An arginine projects from a helix of the Pseudomonadaceae plasmid stabilization protein ParE, placing a positive charge right beside a patch of leucines. That patch, an adjacent strand and a second helix bearing aspartates formed the site for this ranked series of nanobody variants. All structures and all gains or losses in binding were computed, and none was checked by measurement.

Target sequence: MPSIVLTDKAQSDLDSIHEHYQSAIGAEGADDVISAILETLRQLQRFPGSGRPSVAPDIRELVLTRYPFVAPYRLKHGQLQVLRILHQRTERLQDWSVE

Starting nanobody: EVQLVESGGGVVQPGGSLRLSCAASGFTFSKYSMYWYRQAAGIERELIASITQYNTTEYVKSVKGRFTISRDNSENTMYLQMNSLRAEDTGLYYCAKRASRLAIIGPPPPGAMDYWGQGTLVTVSS

In silico complex, binder last:
């Protein structure tokens, strides 16, 4: 099964999400949000094509339904690279880095 | 400098338990994923468990349900609780980390770890 690797920006996105929820609903709730995000990303190992096509070529978007996040990713050389983890309404329309 | 020091290994009978510790220094422990590897004689090190900075854990199939990885960020220490030990669990156990904070979900690629402890020996024999 392919490994899933977060980019620097995706890791920073997770840190920001954790900090936000830690302030809003406490440490246990923040851990639960992160755990749900990572569990959904794990599903890409079994179904790497399950995300929807993005406007950028070779990028797909995994919609995380339990929490309103979208994770653009690409499959490259057997590795699933998660580029960002974005709140669905806040940053969907930003230009993606295609690399 | 980054240091990882394992302890808690020993000789134990099959079905027994051991708890390993990995004391970490020289970096902000709470910001990094941490990994346990083991090495049986004559073979390459194999990943057995990982834990992210968010306490999300993963295990290889051969240890899932028997081993529990945990961390205590206030003590800069990672642990591996090993229950129901088998002869095949004999080996040298290492903690490891990447230079990068980037989490890896699923099996890390070969050569992913940049820092290793010296290892602690676990022997399971009757």
């Amino acid at each position: 099964m392919p490994s899933i690797v977060l980019t620097d920006k995706a890791q920073s996105d997770l840190d920001s999400i954790h900090e936000h929820y830690q302030s809003a609903i406490g440490a246990e709730g923040a851990d639960d949000v992160i755990s749900a995000i990572l569990e959904t990303l794990r599903q890409l190992q079994r179904f790497p094509g399950s995300g929807r096509p993005s406007v950028a070529p070779d990028i797909r978007e995994l919609v995380l339904t339990r929490y309103p996040f979208v994770a653009p990713y690409r499959l490259k050389h057997g590795q699933l690279q998660v580029l960002r983890i974005l709140h669905q309404r806040t940053e969907r329309l930003q230009d993606w880095s295609v690399e | 400098e980054v240091q990882l020091v394992e302890s808690g290994g020993g000789v134990v009978q099959p079905g027994g338990s051991l708890r390993l510790s990995c004391a970490a220094s020289g970096f902000t422990f709470s910001k990094y994923s941490m990994y346990w590897y083991r090495q049986a004689a004559g073979i390459e090190r194999e990943l057995i468990a990982s834990i992210t900075q968010y306490n999300t854990t993963e295990y290889v199939k051969s240890v899932k349900g028997r081993f529990t990885i945990s961390r205590d960020n206030s003590e800069n220490t990672m642990y591996l609780q090993m229950n129901s030990l088998r002869a095949e669990d004999t080996g040298l156990y290492y903690c490891a980390k990447r230079a990068s904070r980037l989490a890896i979900i699923g099996p890390p690629p070969p050569g992913a770890m940049d820092y290793w402890g010296q290892g602690t020996l676990v022997t399971v024999s009757s």

Numbering runs sequentially along each chain and follows no antibody scheme. In the starting CDR2, E58 formed a salt bridge with that arginine, ParE R42, while T56 lay against ParE L38 and Q53 hydrogen-bonded to ParE D15. Y54 rested on the target's L14, H18 and I34 and hydrogen-bonded to its Q11 and D15. In CDR3, R101 paired with ParE D15, L102 covered ParE D8 and Q11, and the backbone of A103 bonded to the same Q11. I105 joined main chains with ParE I4 and set its side chain among the target's I4, L6, L38, L41 and R42.

## Candidate 1: Y54V+I105Y

Against the target, Y54V+I105Y made for a far worse predicted binder than the start. The model could not place the variant reliably. Valine lacks the ring and hydroxyl that Y54 presented to the ParE helices, and tyrosine may have been too large for the aliphatic patch under I105, but the two effects could not be separated.

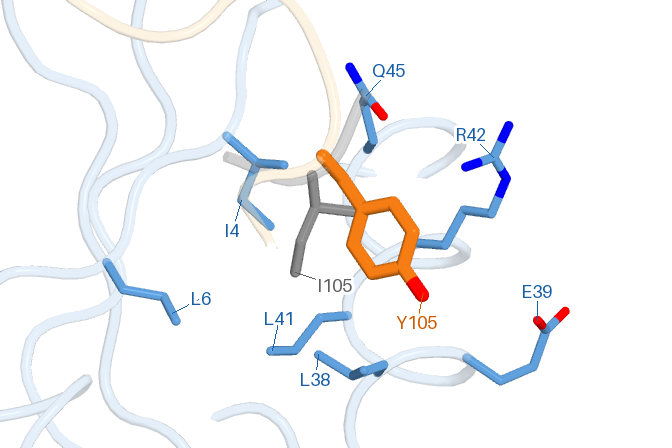
I105Y beside ParE I4, L6, L38, L41 and R42, with the old side chain gray, the new one orange and target residues blue. Only one of the repeated predictions is pictured each time, with dashes for its possible hydrogen bonds; only those that persist from model to model count as bonds in the text.

## Candidate 2: I105H

With I105H in place, the binder was predicted to underperform the running best, which was still the start. Again no dependable complex emerged. Isoleucine had lain among ParE I4, L6, L38 and L41, and a flat, polar imidazole was probably a poor partner for so much hydrocarbon.

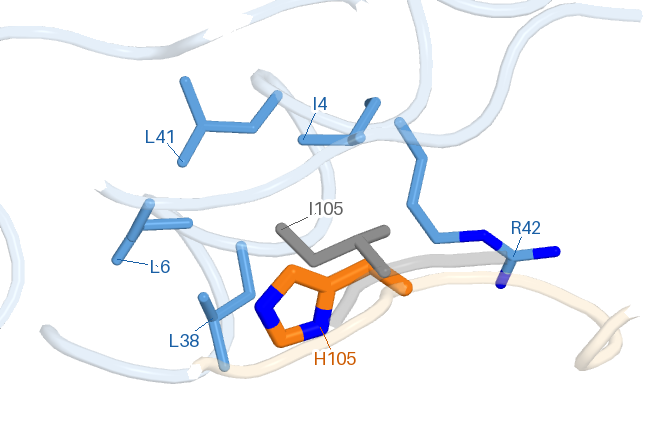
I105H with ParE I4, L6, L38, L41 and R42.

## Candidate 3: L102F+G106R

Computed affinity after L102F+G106R stood below that of the running best. L102 had leaned on ParE D8 and Q11, whereas G106 only grazed ParE Q45. Both mutations added bulk to CDR3, and losing glycine may have restricted the loop, but the variant's placement was too uncertain to assign a cause.

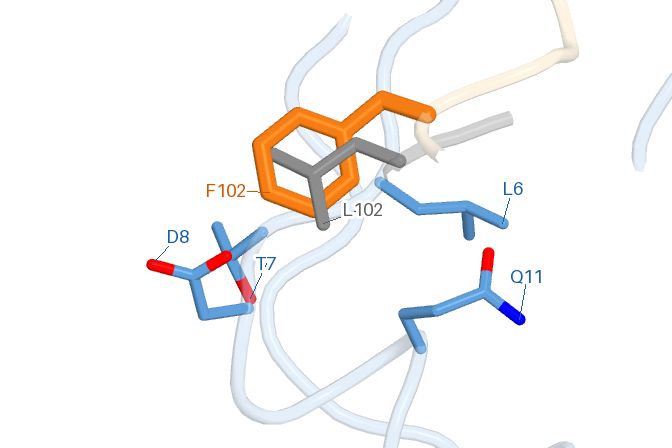
L102F near ParE L6, T7, D8 and Q11.

## Candidate 4: A103I

Against the target, the A103I variant was predicted to perform far better than the running best. Alanine had offered just a backbone hydrogen bond to ParE Q11. Isoleucine kept it and reached ParE L6 and L38, presumably burying hydrophobic surface between strand and helix that a methyl group could not cover. Although the binder's Q53 lost its bond to ParE D15, A103I was carried forward.

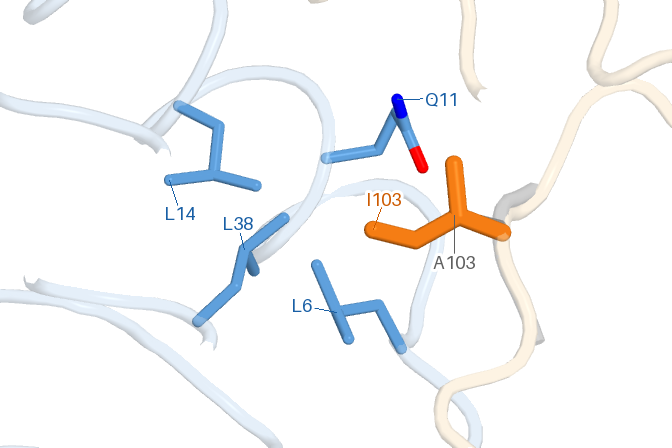
A103I among ParE L6, Q11, L14 and L38.

## Candidate 5: I105L

Next came I105L, and predicted affinity for the target improved. Leucine retained the main-chain bond to ParE I4 and the packing against I4, L38 and R42, but left L41. Nearby, the binder's I103 traded contact with ParE L38 for Q11 and gained a main-chain bond to ParE L6, while T56 gained a hydrogen bond to ParE S35. The benefit may have come from this wider resettling. I105L joined A103I in the running best.

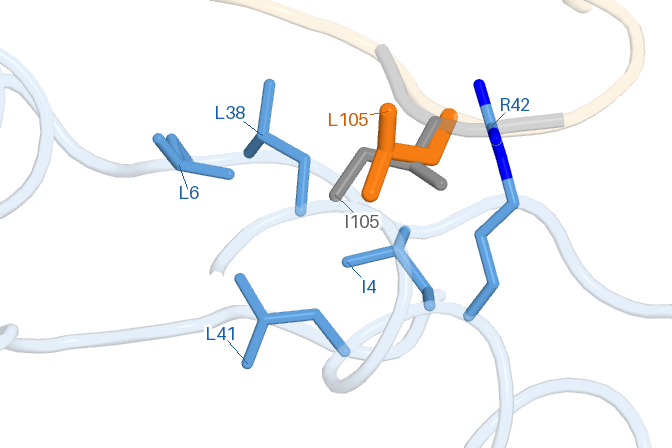
I105L against ParE I4, L6, L38, L41 and R42.

## Candidate 6: E58N

In the prediction, E58N made for a worse binder. Glutamate had formed a salt bridge with ParE R42, whereas the shorter, neutral asparagine found no lasting partner. Losing the charge pair was the likeliest cause, though the bonds from the binder's T56 to ParE S35 and from I103 to ParE L6 also disappeared.

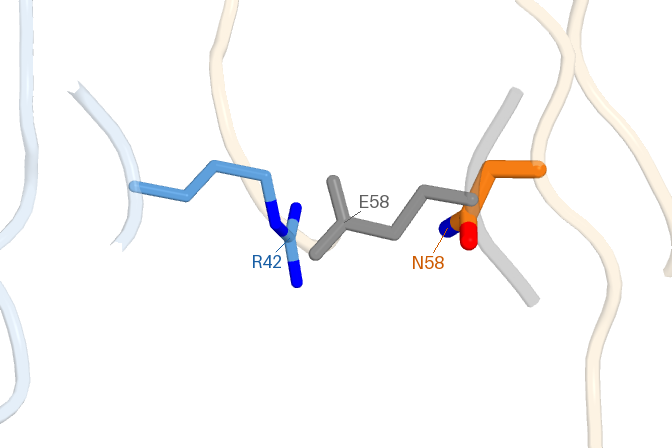
E58N opposite ParE R42.

## Candidate 7: N55K+G106L

With N55K+G106L in place, the modelled binder underperformed the running best. The hydrogen bond from N55 to ParE D31 gave way to a glancing lysine contact, with no salt bridge despite the opposite charges. L106 made a backbone hydrogen bond to ParE Q45, which glycine had only brushed. Other contacts were gained too, so the interface did not readily explain the decline.

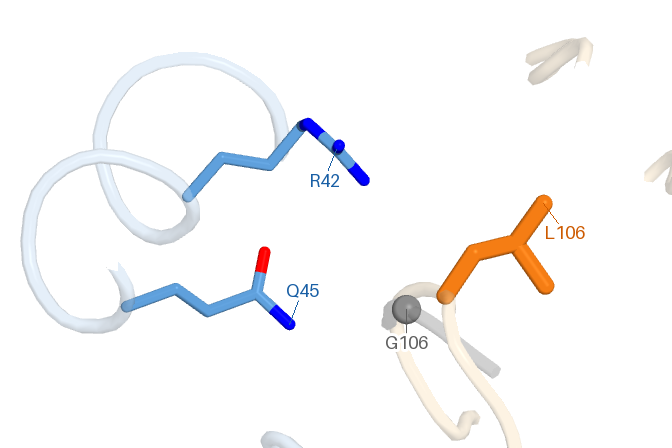
G106L beside ParE R42 and Q45.

## Candidate 8: I103N

Predicted affinity after I103N stood far below that of the running best. Asparagine preserved the backbone bonds to ParE L6 and Q11 and replaced packing on Q11 with a side-chain hydrogen bond. Since it is not much smaller than isoleucine, polarity was the probable problem: an amide is costly to strip of water beside the target's leucines.

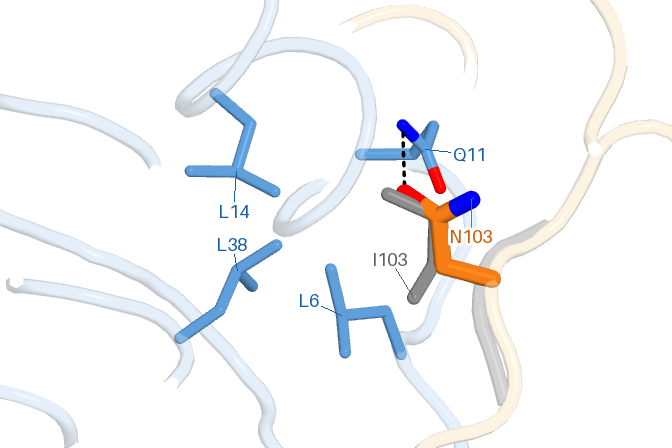
I103N with ParE L6, Q11, L14 and L38.

## Candidate 9: E58W

Against the target, the E58W variant was expected to perform worse than the running best. The salt bridge to ParE R42 was replaced by only a marginal contact. An indole can stack on arginine, but here it apparently did not engage enough to replace the carboxylate.

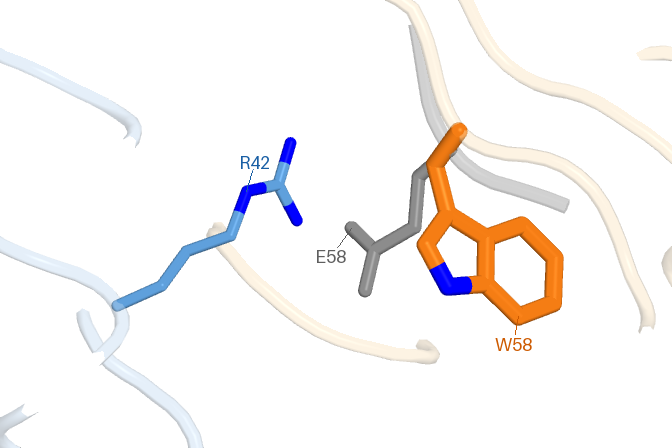
E58W next to ParE R42.

## Candidate 10: E58V

E58V followed, and computed affinity worsened sharply. Valine hardly reached ParE R42 and had no charge with which to keep the salt bridge; the binder's L102 also came away from ParE T7. The result reinforced the case for glutamate, although the contacts did not show why valine cost more than asparagine or tryptophan.

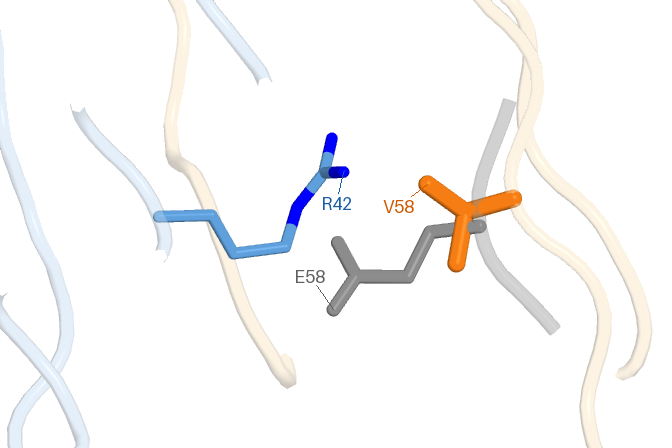
E58V facing ParE R42.

## Candidate 11: T56E

Against the target, T56E made for a worse predicted binder. Like threonine, glutamate hydrogen-bonded to ParE S35 and lay on L38, and it added further packing and a salt bridge to R42. However, its carboxylate came close to ParE E39, and the binder's I103 lost its main-chain bond to ParE L6. Repulsion and that lost bond plausibly outweighed the new ion pair.

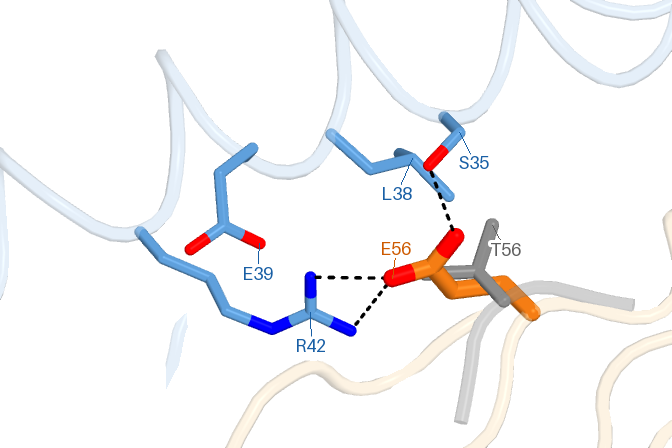
T56E among ParE S35, L38, E39 and R42.

## Candidate 12: Y54D+P107L

With Y54D+P107L in place, the binder was predicted to underperform the running best by a wide margin. No trustworthy binding geometry was obtained. Y54 had covered ParE L14, H18 and I34 and bonded to D15, so aspartate would remove the ring and bring like charges together. P107 had only skimmed ParE S3 and Q45, but it may have shaped CDR3, and either mutation could have contributed.

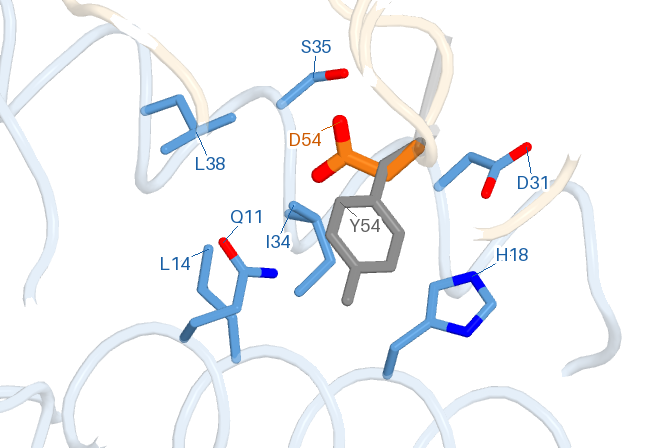
Y54D, with the variant overlaid on the earlier design's pose, near ParE Q11, L14, H18, D31 and I34.

## Candidate 13: I103L

Modelled affinity after I103L stood about level with that of the running best. Leucine kept the backbone bonds to ParE L6 and Q11 and rested on L6 and L38, where isoleucine had rested on Q11. Taken with alanine and asparagine, this suggested that a sizeable aliphatic group mattered more than its branching. I103 was retained.

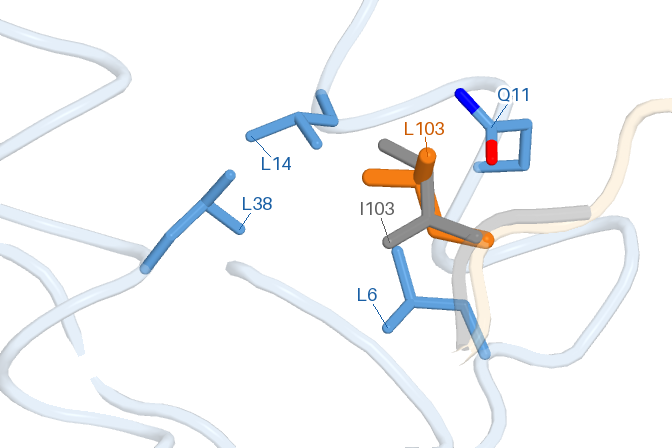
I103L beside ParE L6, Q11, L14 and L38.

## Candidate 14: N55K+L102T

Against the target, the N55K+L102T variant was predicted to perform better than the running best. Threonine settled against ParE L6 and D8, in place of leucine's contacts with T7, D8 and Q11. K55 again gave up the hydrogen bond to ParE D31 and scarcely met that residue. A small polar side chain may have suited the surroundings of D8, but neither mutation was tested alone. Both were carried forward.

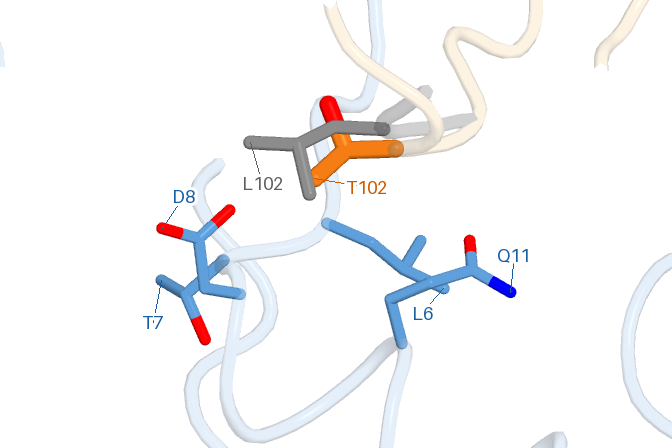
L102T alongside ParE L6, T7, D8 and Q11.

## Candidate 15: T102N

Then came T102N, and predicted affinity was essentially maintained. Threonine's packing on ParE L6 and D8 was exchanged for hydrogen bonds to D8 and the L6 backbone, plus contact with Q11. The position seemed to accept different small polar residues about equally, and T102 stayed.

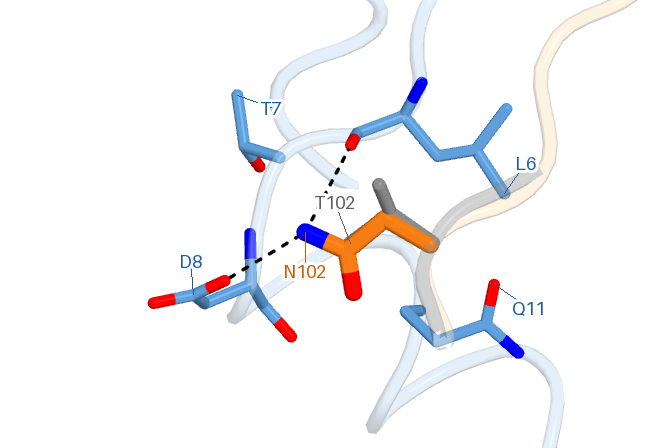
T102N with ParE L6, T7, D8 and Q11.

## Candidate 16: L105I

In the prediction, L105I made for a practically unchanged binder. Restoring isoleucine kept the main-chain bond to ParE I4 and the packing on I4, L38 and R42, and recovered L41. Leucine's earlier advantage therefore appeared to depend on the surrounding sequence, which now included K55 and T102. The running best kept L105.

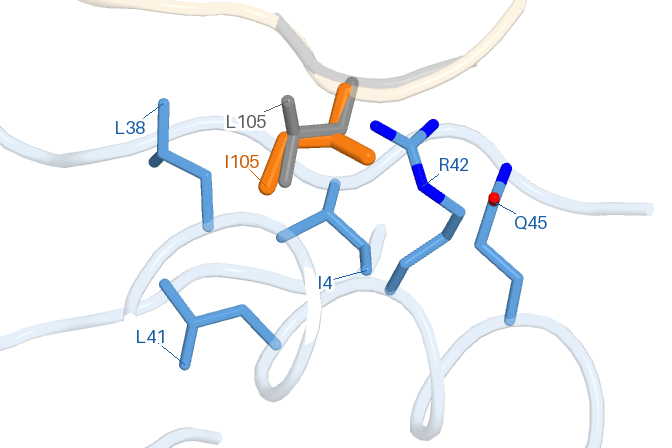
L105I among ParE I4, L38, L41, R42 and Q45.

## Candidate 17: T102H+P107Q

With T102H+P107Q in place, the modelled binder fell far short of the running best. Histidine stayed against ParE D8 and hydrogen-bonded to it, but lost threonine's contact with L6. Glutamine held nothing steadily, whereas proline had lightly touched ParE S3. These modest changes did not explain so large a drop; a bulkier ring at 102 or a looser loop without proline might have.

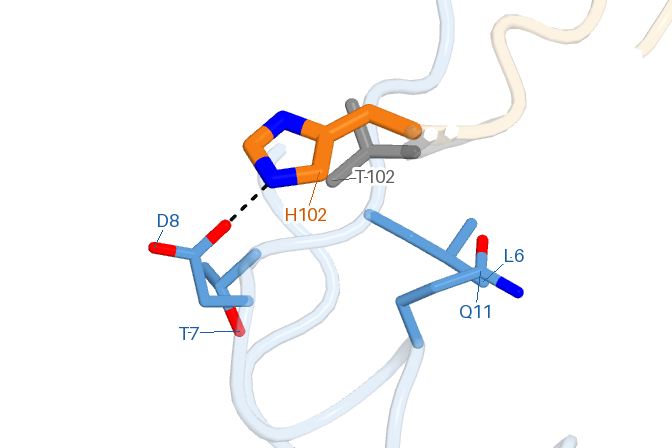
T102H near ParE L6, T7, D8 and Q11.

## Candidate 18: T102D+L105N

Computed affinity after T102D+L105N stood far below that of the running best. The complex could not be modelled with confidence, leaving only the old contacts as a guide. Aspartate at 102 would face the like charge of ParE D8, and asparagine at 105 would put an amide against ParE I4 and L38. Either mismatch could have been damaging.

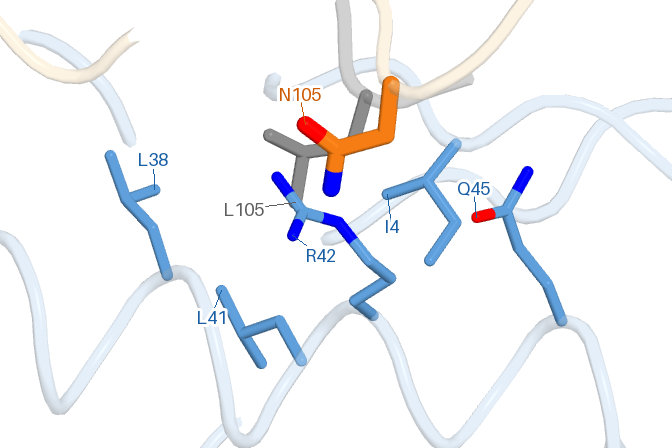
L105N with ParE I4, L38, L41, R42 and Q45.

## Candidate 19: Q53K+E58D

With Q53K+E58D, predicted affinity for the target worsened greatly. Q53 had been barely in reach of ParE Q11. Lysine formed a salt bridge with ParE D15, but the binder's R101 lost its own, suggesting competition for that carboxylate. D58 still paired with ParE R42 but lacked glutamate's packing against it, and the binder's Y54 lost its bond to ParE Q11. Complementary charges were apparently insufficient, though the cost could not be divided between the mutations.

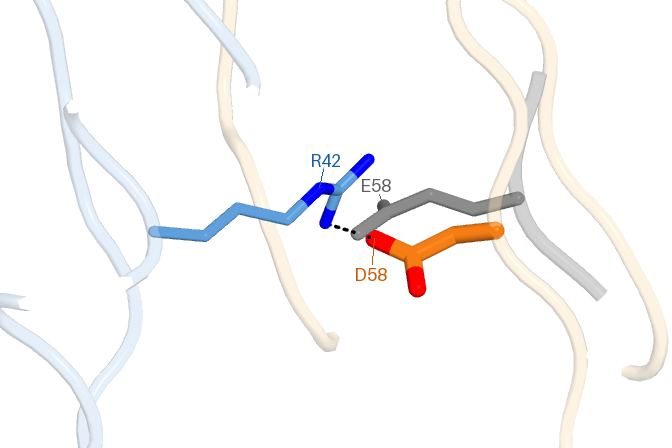
E58D beside ParE R42.

## The resulting design

The best design overall was candidate 14, which carried N55K+L102T+A103I+I105L. It was predicted to bind far better than the start, and its interface was modelled with confidence.

Final nanobody: EVQLVESGGGVVQPGGSLRLSCAASGFTFSKYSMYWYRQAAGIERELIASITQYKTTEYVKSVKGRFTISRDNSENTMYLQMNSLRAEDTGLYYCAKRASRTIILGPPPPGAMDYWGQGTLVTVSS

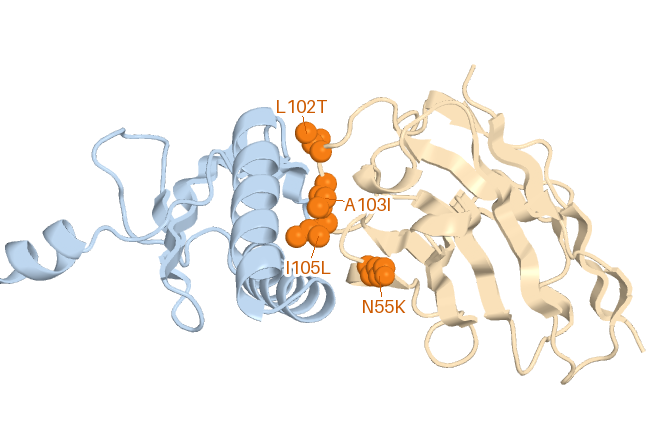
The whole final complex, with ParE pale blue, the nanobody pale orange and the side chains that differ from the start as orange spheres.

The predictions favored a CDR3 that ran along the ParE strand, with main-chain bonds from binder positions 103 and 105 to ParE L6 and I4, and with I104 resting on ParE V5. Both 103 and 105 did best with isoleucine or leucine. Alanine and asparagine at 103 fared much worse, and histidine at 105 also lost ground. At 102, beside ParE D8, threonine and asparagine served about equally.

In CDR2, the clearest predicted preference was for glutamate at 58, with the charge and reach to engage ParE R42. The best design also kept the small, neutral T56 at ParE S35 and L38, and the aromatic Y54 across ParE L14, H18 and I34, while R101 of CDR3 paired with ParE D15.

The predictions argued against polar groups in the leucine patch and against an acid near ParE E39. More tentatively, because the evidence came from paired mutations, they disfavored replacing Y54, G106 or P107, putting a ring or an acid at 102, and adding a rival cation near ParE D15. On this surface, extra hydrogen bonds and salt bridges were an unreliable guide, and the favored binder combined aliphatic side chains on a paired backbone with the charge pairs already in place.